# Nanobody substitutions at the surface of a glutaredoxin family protein

The target was a glutaredoxin family protein from Micrococcaceae.

Target sequence: MSDHVHVEVLTKPGCHLCAEALATTEAACAEFGLSYTETNIENDAALLTQFAEEIPVLRINGTVRDFWKFDPARLRRLLAEATGPSAGR

Starting nanobody, numbered sequentially rather than by an antibody scheme: QVQLVESGGGLVQAGGSLRLSCAASGFTEPILMMAWYRQAPGKEREWVAAISSIEDLTKYADSVKGRFTISRDNAKNTVYLQMNSLKPEDTAVYYCYVRSSLPYWGQGTQVTVSA

Modelled complex:
């Protein structure tokens, strides 16, 4: 079950919105028994080029789902959909 | 097929106004953000303004704050950029950008601001 849900937050140093986004993600992931990865885009030129103006970015199973401010209720719905019986396709 | 169609560019005197439009069609996944970028000759493409389709948030580059307004019409899947108090420095090709799970770019529309 958890092997099919990979939660990632793309960030960079000095990002003013990133702390709140990470806190929201940590709380929601804990509710679902999931971990998450924080990825610093400054360490990857392709990510920096692609996402510099969109951070913080939420990706679930490699797919961009949210950015800037993460609404806790929406994030819970996304995690529920990702972990539900129809998930994984 | 995803399509982005920009319109509204042209030649205008400094101090004038233009309104850009970008109509998005063919998306099978939710649109998360729409934005405008611009590229002046010999410069790198730069971000101008963005509007979230899901959080009702807008952001602007410092160089355009107070002069440009981004807005959207969800029924038409269309984003607009109202450009007021135009300066010669605003001369560029303006590109529509639409983010779903993947990024999509328009072909661009020329804006030329004469002194």
């Amino acid at each position: 079950m958890s092997d099919h849900v990979h939660v990632e937050v793309l960030t960079k140093p000095g990002c003013h919105l990133c702390a709140e986004a990470l806190a929201t993600t940590e709380a929601a992931c804990a509710e679902f028994g999931l971990s998450y990865t924080e990825t610093n885009i400054e360490n990857d030129a392709a990510l920096l080029t692609q996402f510099a103006e969109e951070i913080p970015v939420l990706r679930i199973n490699g797919t961009v789902r949210d950015f800037w401010k993460f609404d806790p209720a929406r994030l819970r719905r996304l995690l529920a959909e990702a972990t539900g019986p129809s998930a994984g396709r | 097929q995803v399509q982005l169609v920009e319109s509204g560019g042209g030649l205008v005197q400094a101090g004038g106004s233009l309104r850009l439009s970008c109509a998005a069609s063919g998306f099978t996944e939710p649109i998360l953000m729409m934005a405008w970028y611009r590229q002046a000759p010999g410069k790198e493409r730069e971000w101008v303004a963005a509007i979230s389709s899901i959080e009702d948030l807008t952001k602007y580059a410092d160089s355009v704050k107070g002069r440009f307004t981004i807005s959207r019409d969800n029924a038409k899947n269309t984003v607009y950029l109202q450009m007021n108090s135009l300066k010669p420095e605003d001369t560029a090709v303006y590109y529509c950008y639409v983010r779903s799970s993947l990024p999509y770019w328009g072909q661009g529309t020329q804006v030329t601001v004469s002194a």

All structures, and all judgments of whether a change helped or hurt binding, came from computation rather than measurement.

## CDR3, CDR1 and the target's strand residues

The first step, S101L, replaced a binder CDR3 serine that grazed target T63 and V64. Predicted affinity fell, and the starting design remained the running best. The variant could not be placed reliably on the target, perhaps because leucine was too bulky for this spot.

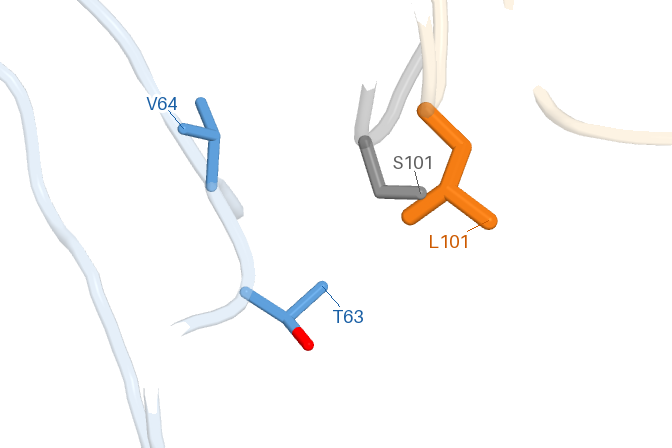
S101L beside target T63 and V64, with the old side chain in gray, the new one in orange and target residues in blue. Dashes in these pictures mark polar contacts in a single prediction; the text follows the consensus of the predictions, so the two can differ.

Next, S100T altered the neighboring serine, which lightly touched target V64. The predicted effect was positive, and this variant became the running best. T100 brushed target F67 as well as V64, while binder L32 stopped packing on V64. Threonine's extra methyl group may have suited this nonpolar patch.

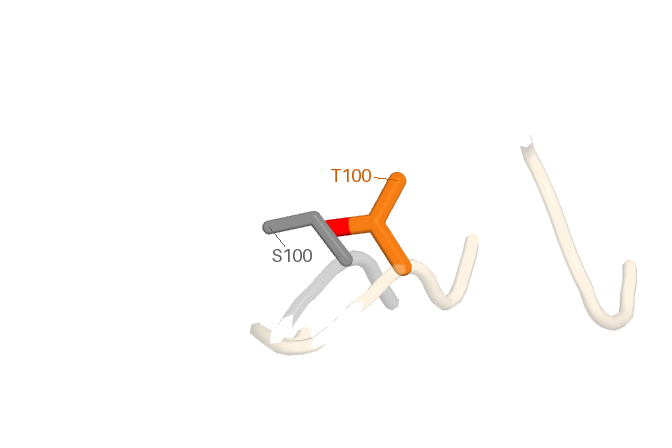
S100T, with no target residue close enough to be drawn.

M33F was then paired with S101T. Binder M33, in CDR1, had packed against target E54, F67 and W68, while S101 skimmed T63 and V64. The pair was expected to reduce affinity and was dropped. F33 kept the methionine's partners and T101 settled against target T63, so the contacts offered no clear explanation.

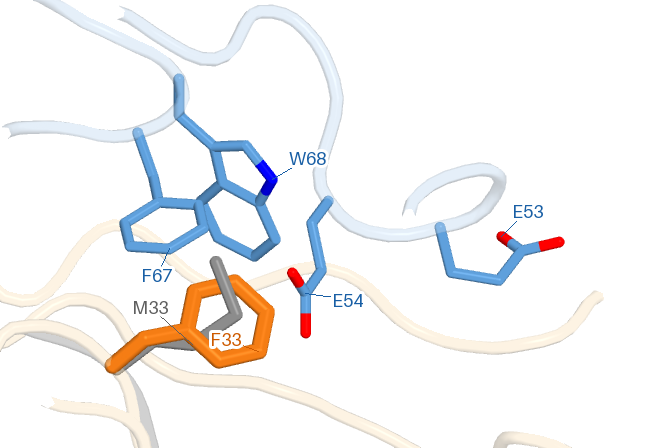
M33F among target E53, E54, F67 and W68.

In another step, S101T accompanied E29S, which replaced a CDR1 glutamate that had no lasting contact with the target. Predicted affinity declined, leaving the running best unchanged. S29 made no stable contact either, and T101 again rested on target T63. The shared threonine was a plausible cause, but it was not tested alone.

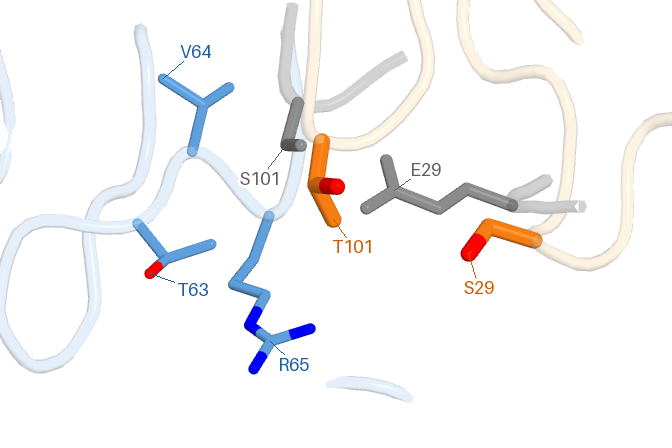
S101T and E29S, with target T63, V64 and R65.

## Around target Q50 and E54

P103K replaced a CDR3 proline that did not consistently reach the target. Predicted affinity rose, and the substitution joined S100T in the running best. K103 formed a hydrogen bond to the backbone of target Q50. Lysine's length probably allowed this, and its positive charge may also have suited the nearby target E54.

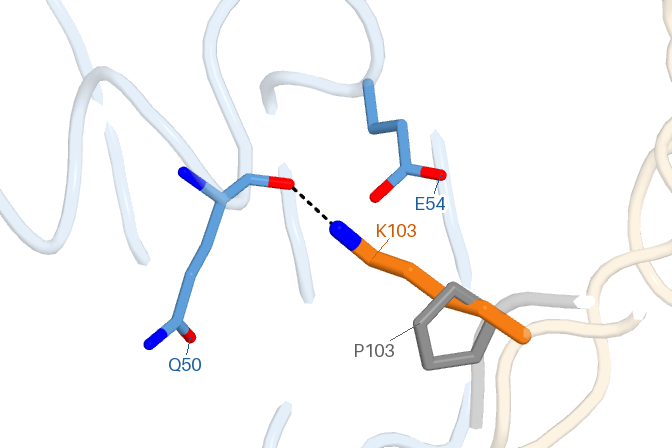
P103K near target Q50 and E54.

Y97F removed the hydroxyl from a CDR3 tyrosine that hydrogen-bonded to target E54. The predicted effect was strongly negative, and the tyrosine was retained. F97 only brushed E54. A large ring left beside the carboxylate with no bond to offer may have been unfavorable, which did not necessarily make the bond itself essential.

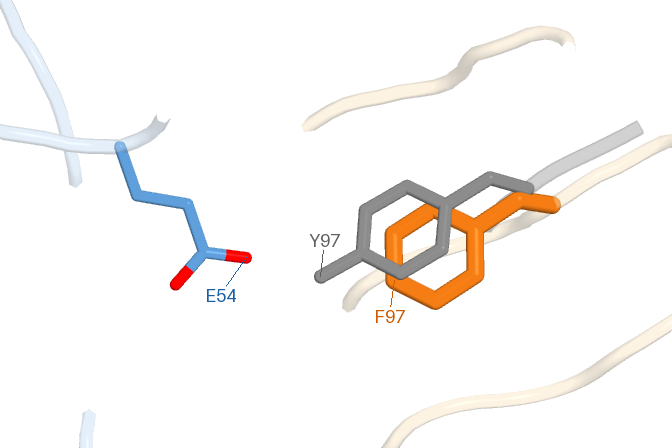
Y97F beside target E54.

## The CDR loops across target E54, F67 and W68

S52A and I54V shortened two CDR2 side chains together. Binder S52 had lain against target W68, and binder I54 had grazed target D66 and D71. Predicted affinity dropped sharply, and neither was kept. The nanobody adopted a different pose, in which neither new residue held a stable contact. The original side chains may have helped seat CDR2, though their roles could not be separated.

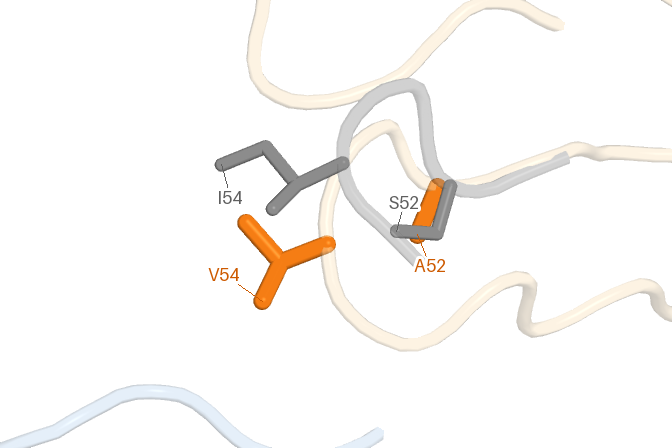
I54V and S52A, with the old binder laid onto the new pose and no target residue close enough to be drawn.

The following step combined L32F and R99Q. Binder L32 had packed on target R65 and F67, while binder R99 lay against F67 and E54 and formed a salt bridge with the latter. This variant was expected to reduce affinity greatly and was discarded. No dependable pose emerged. Glutamine lacked the charge for the salt bridge and phenylalanine may have crowded its site, so either could have been responsible.

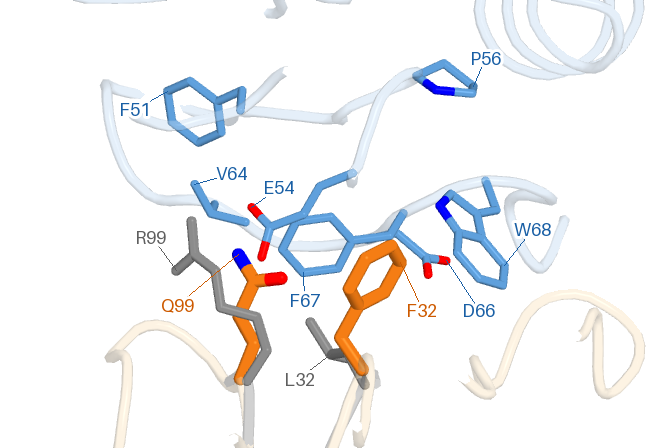
R99Q and L32F laid onto the earlier design's pose, with target residues including E54, V64, F67 and W68.

Y97L returned to the tyrosine hydrogen-bonded to target E54. Predicted affinity was essentially unchanged, and the running best stood. Like phenylalanine, leucine made only slight contact with E54, so the missing bond alone could not explain the Y97F result. The smaller, more flexible side chain may have been easier to accommodate beside the carboxylate.

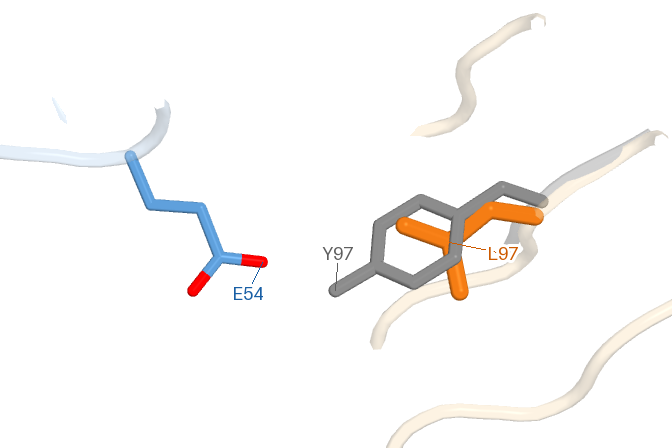
Y97L beside target E54.

L57A and K59L were made together in CDR2. Both original residues had packed on target W68, and L57 also reached target K69. The predicted effect was severely negative, so both were left as they had been. The model found no convincing placement for the variant. Shortening these side chains may have removed cover from the tryptophan ring, but neither substitution was isolated.

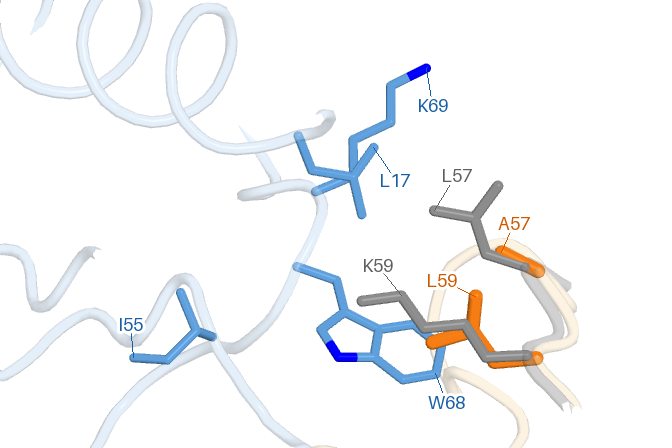
K59L and L57A laid onto the earlier design's pose, with target L17, I55, W68 and K69.

M33H was next combined with Y97L, replacing both the methionine that rested on target E54, F67 and W68 and the tyrosine bonded to E54. The pair was expected to enhance affinity, and both entered the running best. H33 preserved the methionine's packing and added a hydrogen bond to E54, which L97 merely grazed. Elsewhere, binder I54 came to rest on target R74, and binder E55 approached the like-charged target D71.

Since Y97L alone had been neutral, histidine probably supplied the gain, although it may have needed leucine beside it. Unlike methionine or phenylalanine, its ring could both meet the aromatic residues and donate a hydrogen bond to the glutamate.

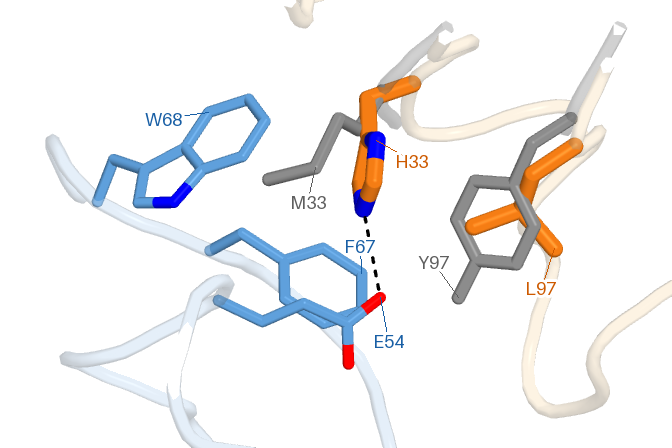
M33H and Y97L, with target E54, F67 and W68.

## The residues flanking target V64 to W68

I54T was tried with S101T. Binder I54 now lay against target R74, and S101 still skimmed target T63 and V64. Predicted affinity fell, and the pair was set aside. T54 had no lasting contact, T101 packed on T63, and binder E55 was no longer close to target D71. Lost packing on R74 may have outweighed any relief of repulsion, but S101T had also featured in the earlier declines, so the cause remained uncertain.

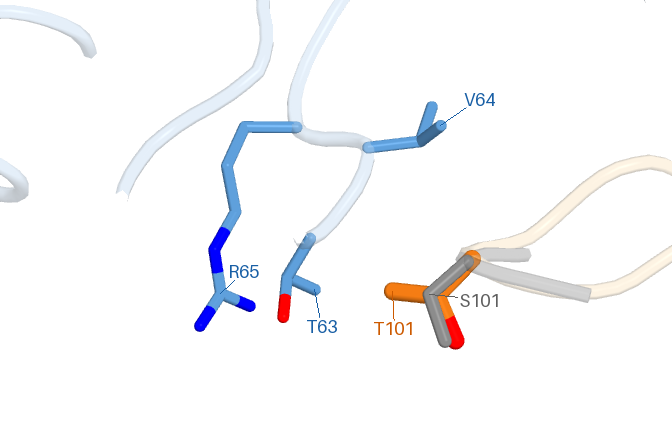
S101T beside target T63, V64 and R65.

L32I and A50L changed the binder leucine lying on target R65 and F67 and the CDR2 alanine lying on target W68. Predicted affinity fell steeply, and the running best was retained. The complex could not be modelled with confidence. Leucine may have overfilled the space beside W68, or isoleucine's different branching may have disturbed the fit at position 32.

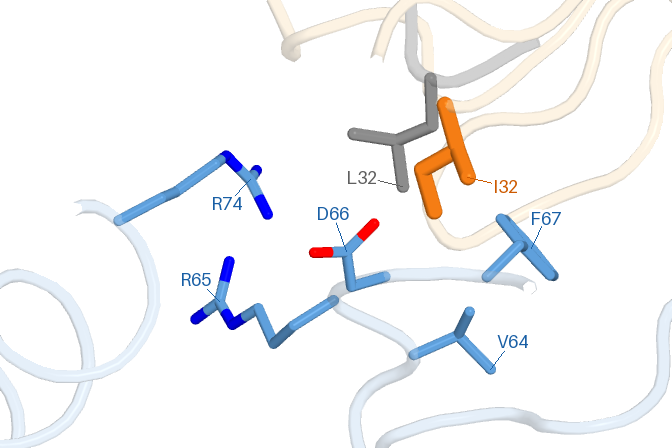
L32I laid onto the earlier design's pose, with target V64, R65, D66, F67 and R74.

A further step joined A50M to R99N, altering the same alanine on target W68 and the arginine that packed on target F67 and formed a salt bridge with E54. The predicted effect was markedly negative, and neither was carried forward. Again there was no reliable pose. Enlarging position 50 and neutralizing position 99 had each now accompanied such a result twice, suggesting a need for small size and positive charge respectively, though neither was tested alone.

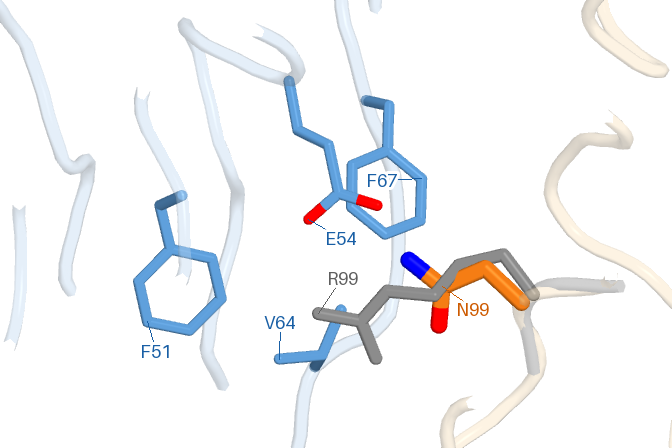
R99N laid onto the earlier design's pose, with target F51, E54, V64 and F67.

S52I, made on its own, replaced the CDR2 serine resting on target W68. It was expected to reduce affinity substantially and was rejected. The pose shifted, leaving I52 only brushing target F67 and W68. Binder L32 lost target R65 and F67, and binder W47 lost target E53. Instead, binder A35 met W68, while binder Y37 packed on E53 and hydrogen-bonded to its backbone. Together with the variant containing S52A, this suggested that serine's particular size and polarity helped maintain the orientation.

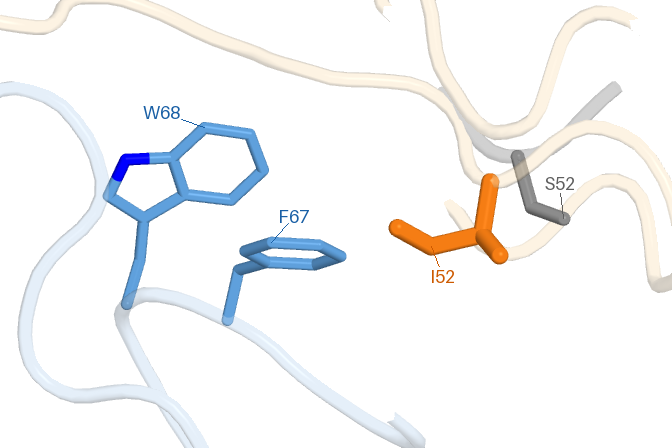
S52I with target F67 and W68, the old binder laid onto the new pose.

I51A trimmed the adjacent CDR2 residue, which had only slight contact with target W68. The predicted effect was neutral, and the running best kept its isoleucine. A51 grazed W68 just as lightly, implying that this side chain contributed little to the interface.

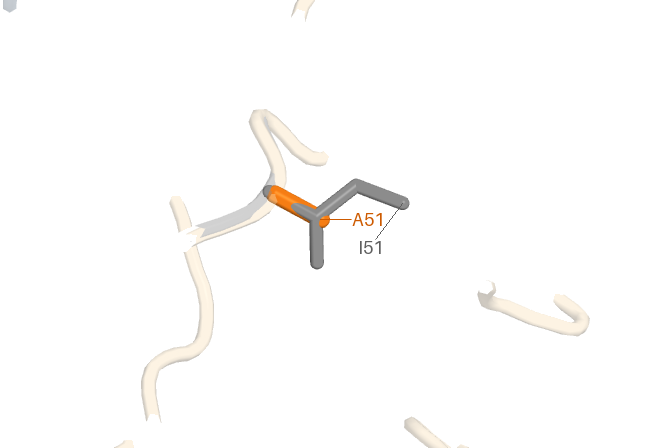
I51A, with no target residue close enough to be drawn.

T100M lengthened the CDR3 residue that brushed target V64 and F67. Predicted affinity fell a long way, and threonine stayed. M100 grazed only V64. Binder L32 gained packing on V64 and binder S52 on F67, but binder H33 lost target W68 and binder R99 lost F67. The longer side chain seemed to have disturbed the neighboring fit against the aromatic residues.

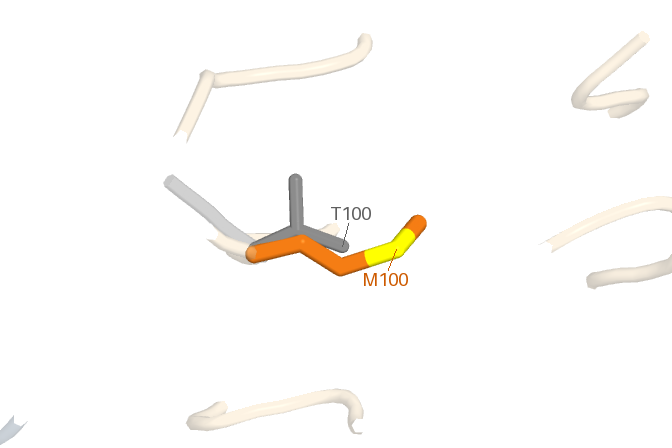
T100M, with no target residue close enough to be drawn.

## The overall best design

The best design carried M33H, Y97L, S100T and P103K. Its interface was modelled with confidence, and its predicted affinity was far above that of the starting nanobody.

Final sequence: QVQLVESGGGLVQAGGSLRLSCAASGFTEPILHMAWYRQAPGKEREWVAAISSIEDLTKYADSVKGRFTISRDNAKNTVYLQMNSLKPEDTAVYYCLVRTSLKYWGQGTQVTVSA

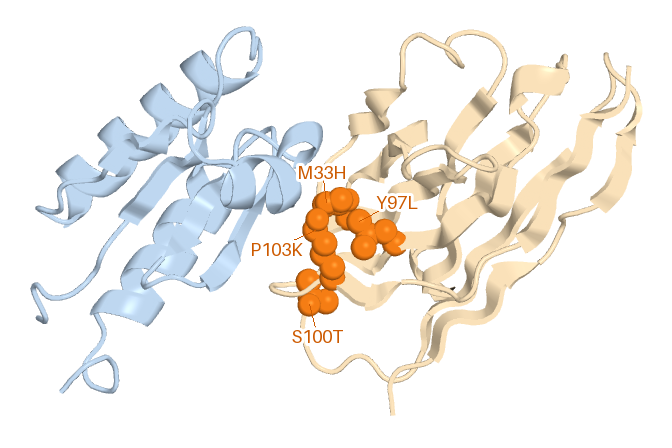
The whole final complex, with the target in pale blue, the binder in pale orange and the side chains that differ from the start as orange spheres.

## What the target wants from a binder

The predictions favored an interface centered on target E54, F67 and W68. Target E54 was best served by positive charge at binder position 99 and a hydrogen-bonding histidine at 33, both also packing on F67, with leucine acceptable at 97. Target W68 suited the small binder residues A50 and S52, flanked by the longer L57 and K59. Further out, the favored arrangement placed binder L32 on target R65 and F67, W47 on target E53, I54 on target R74, a compact T100 near target V64, and K103 at the backbone of target Q50.

The predictions argued most directly against phenylalanine at binder position 97, isoleucine at 52, methionine at 100 and leucine at 101. Less certainly, because these changes came in pairs, they disfavored bulk at 50, loss of charge at 99, threonine at 101, and replacement of L32, I54, L57 or K59.